# A nanobody against a bacterial acylphosphatase

An arginine stood on a helix of our target, a bacterial acylphosphatase, offering charge at its tip and a hydrocarbon stem beneath. Two tryptophans lay about a turn away, and a second helix and a loop extended the site. The binder was a nanobody, numbered here sequentially along its chain. All structures and binding outcomes were computational estimates, and none was measured.

The target sequence: MSAAEVRLTAWVHGRVQGVGFRWWTRCRALELGLTGYAANQADGRVLVVAQGSRESGEQLLRLLQGGATPGRVDKVVADWSEASQRIAGFSER

The starting nanobody: QVKLEESGGGLVQAGGSLRLSCAASGSTFIFDSMGWFRQAPGKEREFVADINRDSSRTYYADSVKGRFTIYRDNYKNTVYLQMNSLKPEDTAVYYCNAMDYGRKAMYWGQGTQVTVSS

The two are predicted to dock like this:
């Protein structure tokens, strides 16, 4: 992992559990060369953590917000940070 | 067995136009999403365009917005990419992608080369 990699942390609100959203997110992330995970939260949100190039992370974030997802995304709260921990692959949690 | 076949690639002068097509066969259903990614030598694969099932929503990468148009024909199970005002930086292998959300199925074509000369 290079020092140029970034970490996107995105909290996804909406009807996003039980609709294939984590699977969709994994598919798009892998094709963009991102590592991380998409995890269901007890409150009904999905947490998306993605690491890689800033460009790929921005593309994923736009896709998450754009209405192209399974279910319905109402809001995405996103934060960017340095990718300080290596993550292998992209998983659904 | 689902198969995606791209066509329409080739060599074109800067400023020119091409239309890519991607026909799906072996499917008894209409995909929830069809779209295009591209990859230039030495670069990461990047998103180009996507269109939903009934064509009510389209999405474009910033680099192609205003120049490329995605549309689909569900009767022919085919997605198209009209590429206008082509630039050398559009040179890449273009890959068709299709997804069915309920089946958790994703398919890729083998790619078609687009080369834009100056």
């Amino acid at each position: 992992m290079s020092a140029a990699e970034v970490r996107l942390t995105a909290w996804v609100h909406g009807r996003v559990q039980g609709v294939g959203f984590r699977w969709w997110t994994r598919c798009r992330a892998l094709e963009l060369g991102l590592t991380g995970y998409a995890a269901n939260q007890a409150d009904g949100r999905v947490l998306v953590v993605a690491q890689g190039s800033r460009e790929s992370g921005e593309q994923l974030l736009r896709l998450l917000q754009g209405g192209a997802t399974p279910g319905r995304v109402d809001k995405v709260v996103a934060d960017w940070s340095e990718a300080s921990q290596r993550i292998a692959g992209f998983s659904e949690r | 067995q689902v198969k995606l076949e791209e066509s329409g690639g080739g060599l074109v002068q800067a400023g020119g136009s091409l239309r890519l097509s991607c026909a799906a066969s072996g499917s008894t259903f209409i995909f929830d999403s069809m779209g295009w990614f591209r990859q230039a030598p030495g670069k990461e694969r990047e998103f180009v365009a996507d269109i939903n099932r009934d064509s009510s929503r389209t999405y474009y990468a910033d680099s192609v917005k205003g120049r490329f148009t995605i549309y689909r024909d569900n009767y022919k199970n085919t997605v198209y990419l009209q590429m206008n005002s082509l630039k050398p930086e559009d040179t890449a292998v273009y890959y068709c992608n299709a997804m069915d959300y309920g089946r958790k199925a994703m398919y890729w074509g083998q790619g078609t080369q687009v080369t834009v000369s100056s």

In the starting model, the binder's S33, D50 and N97 made polar contacts with that arginine, R28. From CDR3, M99 and Y101 covered the target's tryptophans, W23 and W24, between them, while framework residues met the helices. Each candidate was built on, and compared with, the best design so far, which we call the template.

## 1. Y59A/D100G

The interaction made by Y59A/D100G was predicted to lose a great deal of strength against the template. In CDR2, Y59 had rested on the target's G66, whereas D100 in CDR3 only grazed W23. Removing the ring may have cost surface, and glycine may have loosened the loop, but the candidate could not be placed reliably enough to tell.

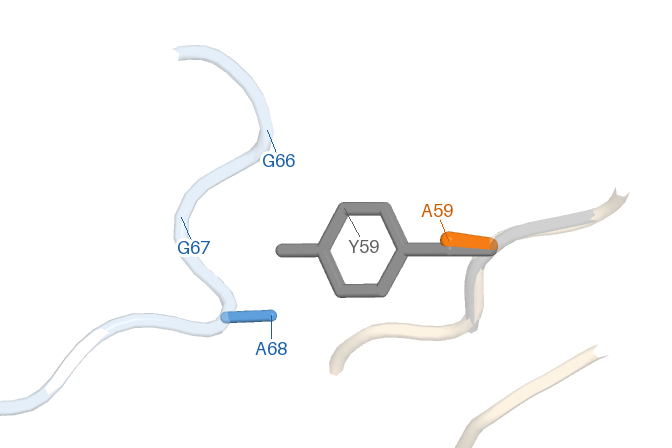
Y59A laid onto the earlier pose near target G66, G67 and A68, with the old side chain gray, the new one orange and target residues blue. Dashes in these pictures mark polar contacts in a single prediction; the text counts only contacts that most of the models share.

## 2. Y59L/A105K

With Y59L/A105K applied, predicted binding was greatly enhanced. Where tyrosine had met only G66, leucine reached the target's R62, L63 and G66, plausibly because its branched, nonpolar shape fitted that helix better. CDR3 position 105 skimmed W23 both before and after, and the binder's E44 lost a hydrogen bond to S53. The contacts pointed to leucine, although neither mutation was tested alone. This candidate became the template.

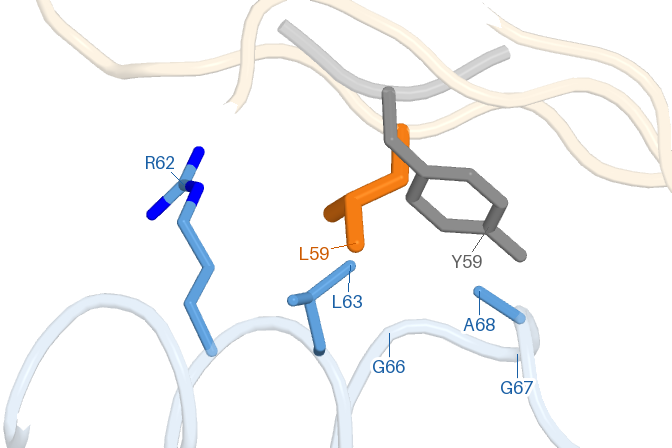
Y59L beside target R62, L63 and G66.

## 3. R57L/L59H

With R57L/L59H in place, modelled binding was far weaker than for the template. Leucine at CDR2 position 57 added the target's A68 to an existing contact with G67. Histidine at 59 hydrogen-bonded to the G66 backbone but gave up R62. Perhaps a new polar bond was poor compensation for nonpolar coverage of the helix.

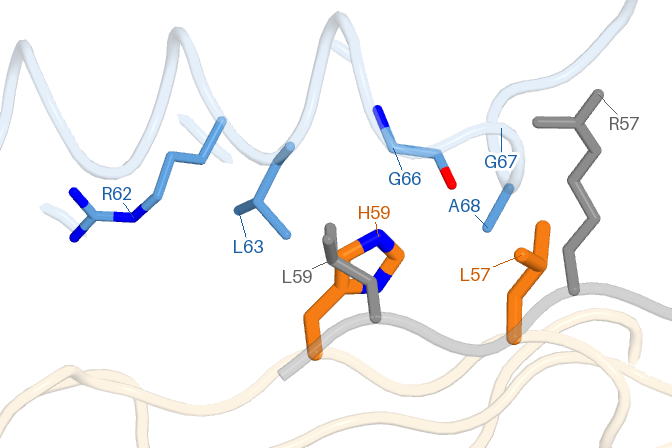
L59H and R57L near target R62, L63 and G66 to A68.

## 4. L59Y/M106A

Had L59Y/M106A been adopted, we would have expected the target to be held much more weakly. Restoring tyrosine removed the leucine that spanned the target's R62, L63 and G66, while alanine shortened a CDR3 methionine that had leaned on C27. No dependable arrangement emerged, so either loss could have mattered.

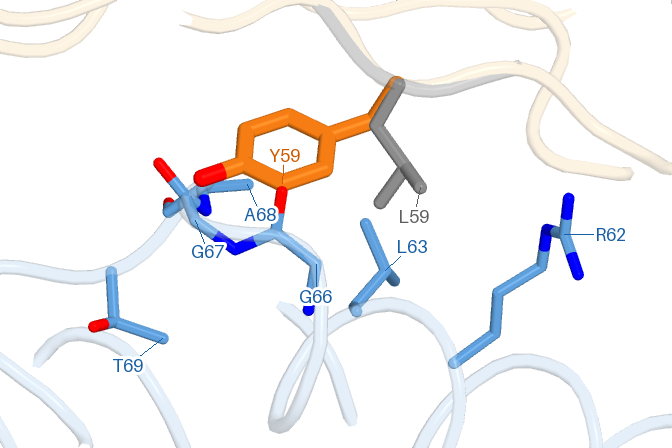
L59Y laid onto the earlier pose near target R62, L63 and G66.

## 5. S33A/M106A

The interaction made by S33A/M106A was predicted to gain strength over the template. In CDR1, position 33 traded a faint contact with the target's R28 for one with A68, and A106 only brushed W23 and C27. The gains lay elsewhere: the binder's F37 met L32, N52 met A68, and Y101 reached W23. Smaller side chains may have let the surfaces settle together. We carried both mutations forward, and since M106A was tolerated here, tyrosine became the likelier culprit in candidate 4.

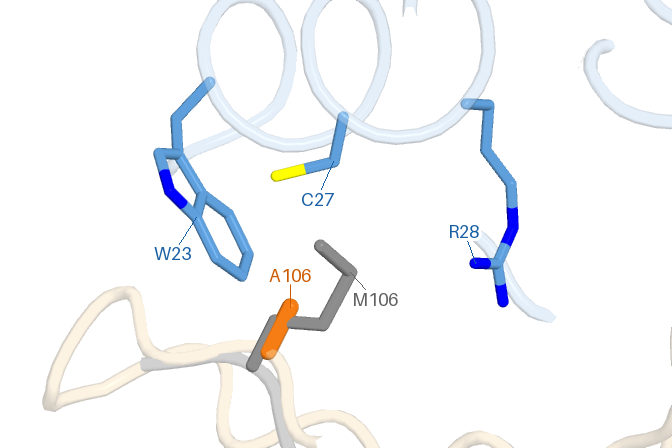
M106A near target W23, C27 and R28.

## 6. A33M/Y101P

With A33M/Y101P applied, computed binding was sharply reduced. The binder's Y101 had lain against W23, W24, A68, T69 and P70, hydrogen-bonding to W24 and the A68 backbone. Proline offered neither that reach nor a hydroxyl, and methionine may have crowded position 33. Without a trustworthy model of the complex, both explanations remained conjecture.

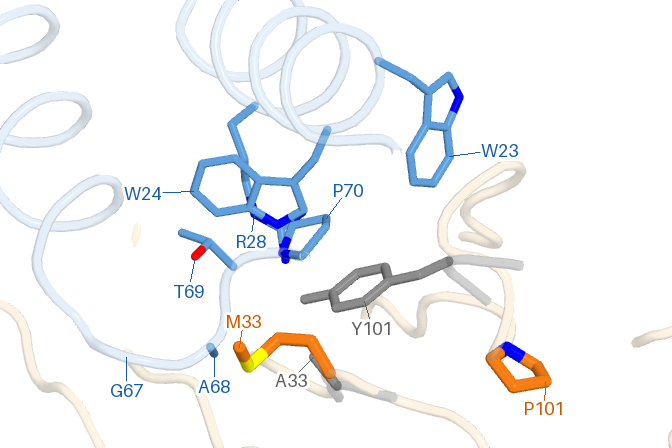
Y101P and A33M laid onto the earlier pose near target W23, W24, R28 and A68 to P70.

## 7. D50N/L59I

With D50N/L59I in place, predicted binding fell far below the template's. In CDR2, D50 had only grazed the target's L63 and A68; asparagine hydrogen-bonded to R28. Isoleucine kept all of leucine's partners. However, the binder's K65 came near the target's R62, pairing positive charges, and Y101 lost W23. Those indirect changes may have outweighed the new bond.

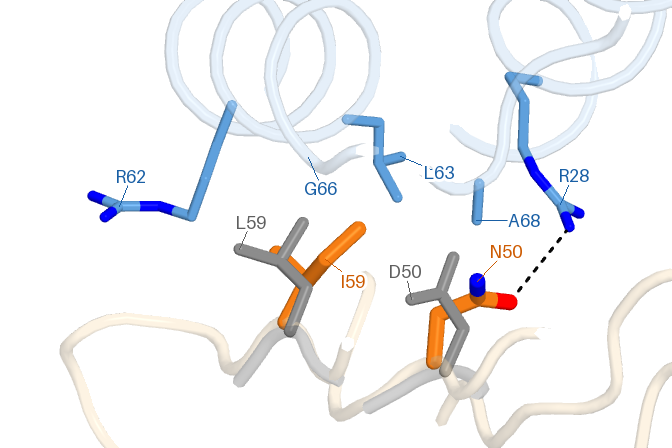
L59I and D50N near target R28, R62, L63 and G66.

## 8. L59W/K105I

Had L59W/K105I been adopted, the predicted hold on the target would have been much looser. Tryptophan hydrogen-bonded to the G66 backbone but abandoned the target's R62 and L63, while position 105 stayed marginal to W23. The binder's N52 and Y101 both lost A68, and R57 lost G67, suggesting that the bulky ring displaced its neighbours from the target's loop.

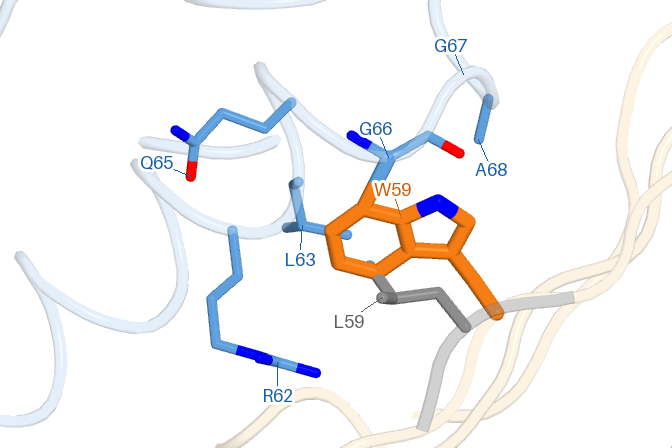
L59W beside target R62, L63 and G66 to A68.

## 9. D50N/Y101Q

The interaction made by D50N/Y101Q was computed to lose considerable strength against the template. The nanobody docked differently, with N50 touching the target's C27 and hydrogen-bonding to R28. Glutamine left all of tyrosine's partners, bonding instead to R26 and lying against L30 and G89. The aromatic ring may have helped fix the earlier orientation.

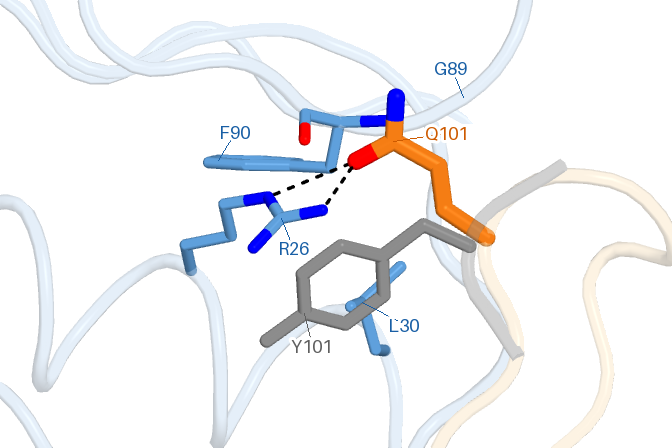
Y101Q near target R26, L30, G89 and F90, with the old binder laid onto the new pose.

## 10. D100M/K105W

With D100M/K105W applied, binding was expected to be greatly reduced. Both CDR3 residues had made only glancing contact with the target's W23. Large hydrophobic side chains might seem natural partners for a tryptophan, yet the candidate found no convincing placement. The old contacts did not explain why.

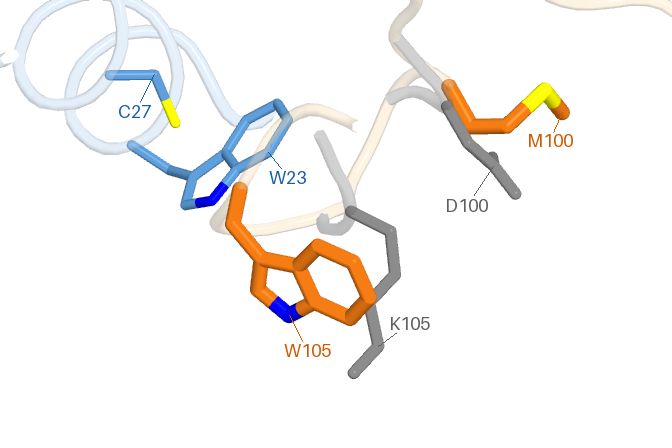
K105W and D100M laid onto the earlier pose near target W23 and C27.

## 11. R57F/Y101A

With R57F/Y101A in place, modelled binding was much weaker than for the template. Phenylalanine covered the target's G66 as well as G67, but alanine at 101 retained only P70. Several contacts appeared, including a salt bridge from the binder's D50 to R28, while the framework lost contacts with L32, S56 and Q59. Removing the tyrosine probably cost more than the gains returned.

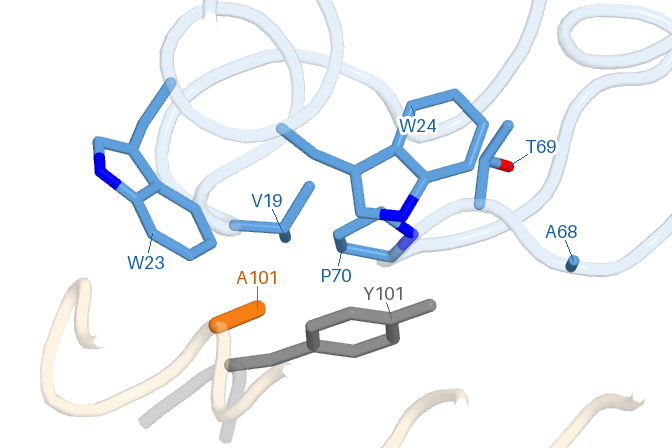
Y101A near target W23, W24 and A68 to P70.

## 12. L59I/Y101S

Had L59I/Y101S been adopted, the target would have been held far more weakly, by prediction. Isoleucine again preserved leucine's contacts. Serine touched the target's W23 and P70 but lost W24, A68, T69 and both hydrogen bonds, presumably because its hydroxyl lacked tyrosine's reach. The binder's D50 again formed a salt bridge with R28, without rescuing the candidate.

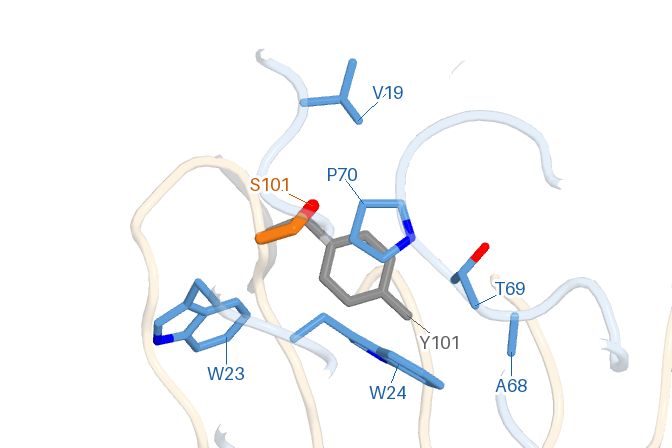
Y101S near target W23, W24 and A68 to P70.

## 13. N97R/D100E

The interaction made by N97R/D100E was predicted to be far weaker than the template's. In CDR3, N97 had hydrogen-bonded to the target's R28, so arginine would have set a long, positive side chain against another. That seemed a likelier problem than lengthening the acid at 100, on the fringe of W23, though the complex was too uncertain to confirm it.

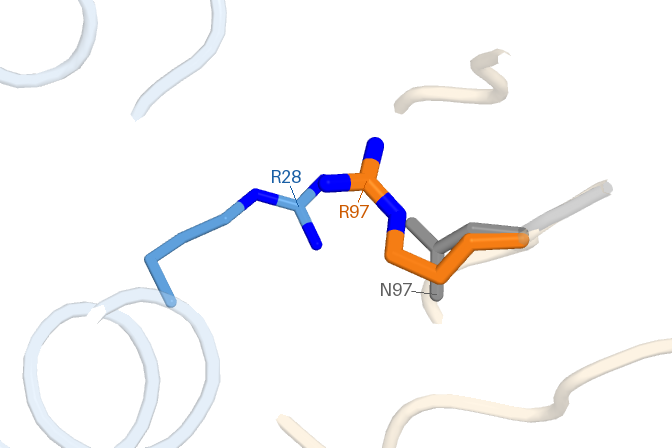
N97R laid onto the earlier pose beside target R28.

## 14. N52V/Y101R

With N52V/Y101R applied, predicted binding dropped steeply, and no reliable orientation was found. Valine replaced a CDR2 asparagine that had rested on the target's A68. Arginine had the length to replace tyrosine, but its flexible, charged chain may have been a poor match for the largely nonpolar surface of W23, W24 and P70.

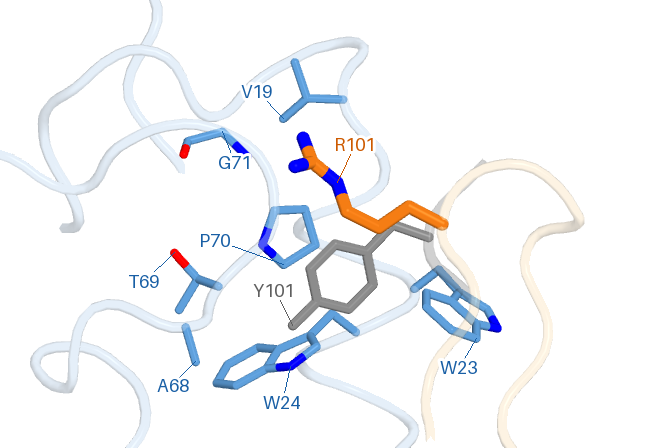
Y101R laid onto the earlier pose near target W23, W24 and A68 to P70.

## 15. N52D/K104R

With N52D/K104R in place, computed binding was far weaker than for the template. In CDR3, K104 had lain along the target's W23 and made a backbone hydrogen bond with it. Arginine kept the charge but broadened the tip, while aspartate brought a charge next to the target's A68. Either might have disturbed the fit, but the model was too uncertain to say.

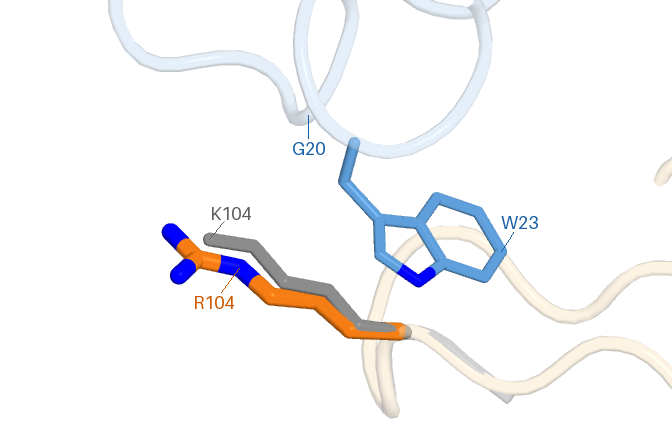
K104R laid onto the earlier pose near target G20 and W23.

## 16. R57H/A106V

Had R57H/A106V been adopted, we would have expected a much weaker grip. Histidine kept the contact with the target's G67, and valine pressed more fully on W23 and C27. The binder's D50 gained its salt bridge to R28, but N97 lost its bond to R28, F37 lost L32, and Y101 lost W23. The last two contacts had arrived with S33A/M106A, suggesting that bulk at 106 undid that fit.

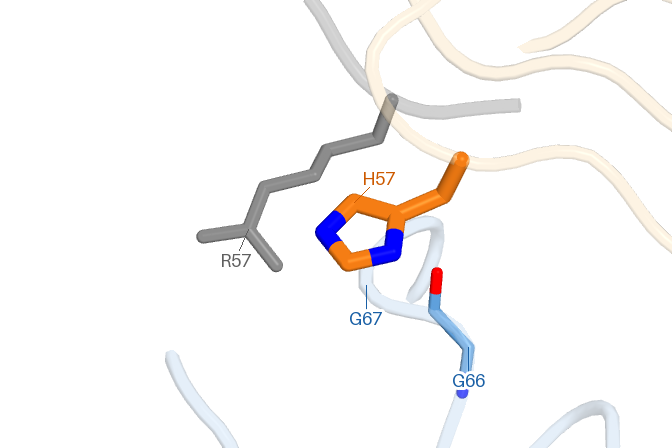
R57H beside target G66 and G67.

## 17. N97D/M99D

The interaction made by N97D/M99D was predicted to weaken greatly against the template, and the binder could not be positioned with confidence. Acids near the target's R28 might have looked complementary. But M99 had nestled among W23, W24, C27 and R28, and aspartate there would probably have stripped away nonpolar contact while burying a charge.

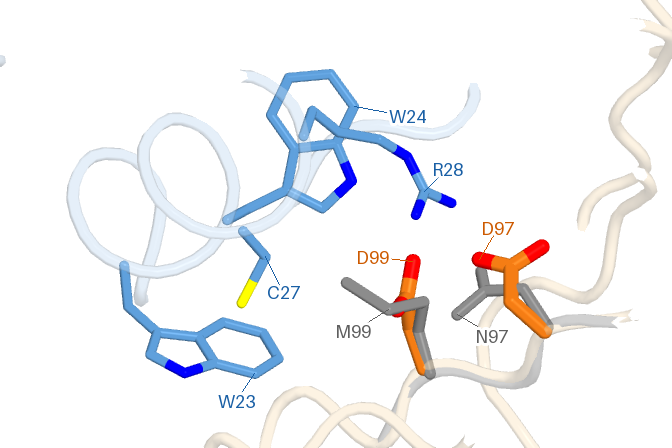
M99D and N97D laid onto the earlier pose near target W23, W24, C27 and R28.

## 18. Y101F/K104F

With Y101F/K104F applied, modelled binding was greatly reduced. Phenylalanine at 101 kept the ring but lacked the hydroxyl, a likely contributor to hydrogen bonding with the target. At 104, a rigid ring replaced the flexible lysine along the target's W23. With no credible complex to inspect, we could not apportion the loss.

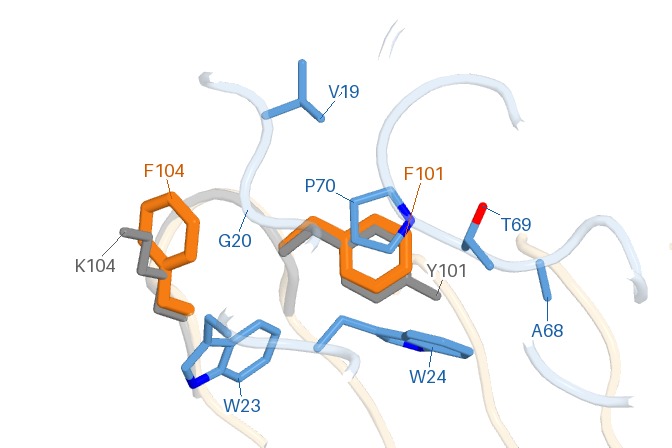
Y101F and K104F laid onto the earlier pose near target W23, W24 and A68 to P70.

## What this target wants

The best design was candidate 5, carrying S33A/Y59L/A105K/M106A. It had a confidently modelled interface and was predicted to bind far better than the starting nanobody.

Its sequence: QVKLEESGGGLVQAGGSLRLSCAASGSTFIFDAMGWFRQAPGKEREFVADINRDSSRTLYADSVKGRFTIYRDNYKNTVYLQMNSLKPEDTAVYYCNAMDYGRKKAYWGQGTQVTVSS

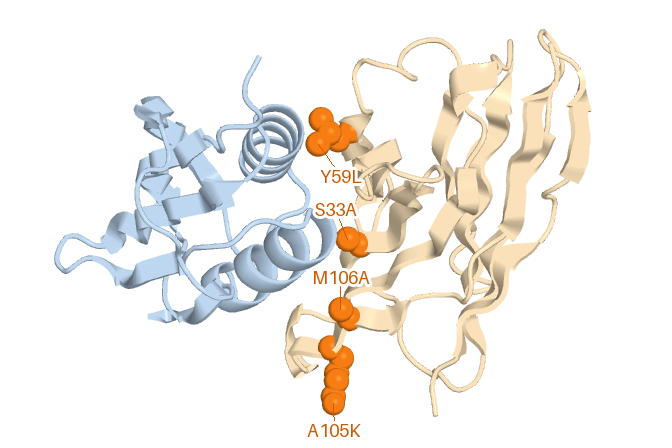
The final complex, with the target pale blue, the binder pale orange and side chains that differ from the start as orange spheres.

Because mutations came in pairs, our lessons about single positions were inferences, and some residues were never varied.

Around the target's tryptophans, the predictions favored a flexible, nonpolar methionine at binder position 99, tyrosine at 101 to bridge to the A68 to P70 loop, and lysine at 104 along W23. Every candidate that replaced Y101 fared far worse. For the target's R28, they favored a neutral hydrogen-bonding partner, N97, while a salt bridge from D50 was no guarantee of improvement.

On the helix bearing the target's R62 and L63, they favored leucine at 59 over aromatic rings, and even isoleucine appeared only in poorer candidates. Beside it, the binder's N52 and R57 rested on the target's loop, and alanines at 33 and 106 seemed to leave useful room. The framework completed the interface: F37 and F47 supplied aromatic contact, E44 hydrogen-bonded to the target's S53 and S56, and R45 and D62 formed salt bridges with its E31 and R62, respectively.

The predictions argued against bulk at 33 and 106, charge at 99 or 101, and a positive side chain facing R28. Above all, they favored keeping broad, close coverage of the tryptophans and helices over trading it for one more polar bond.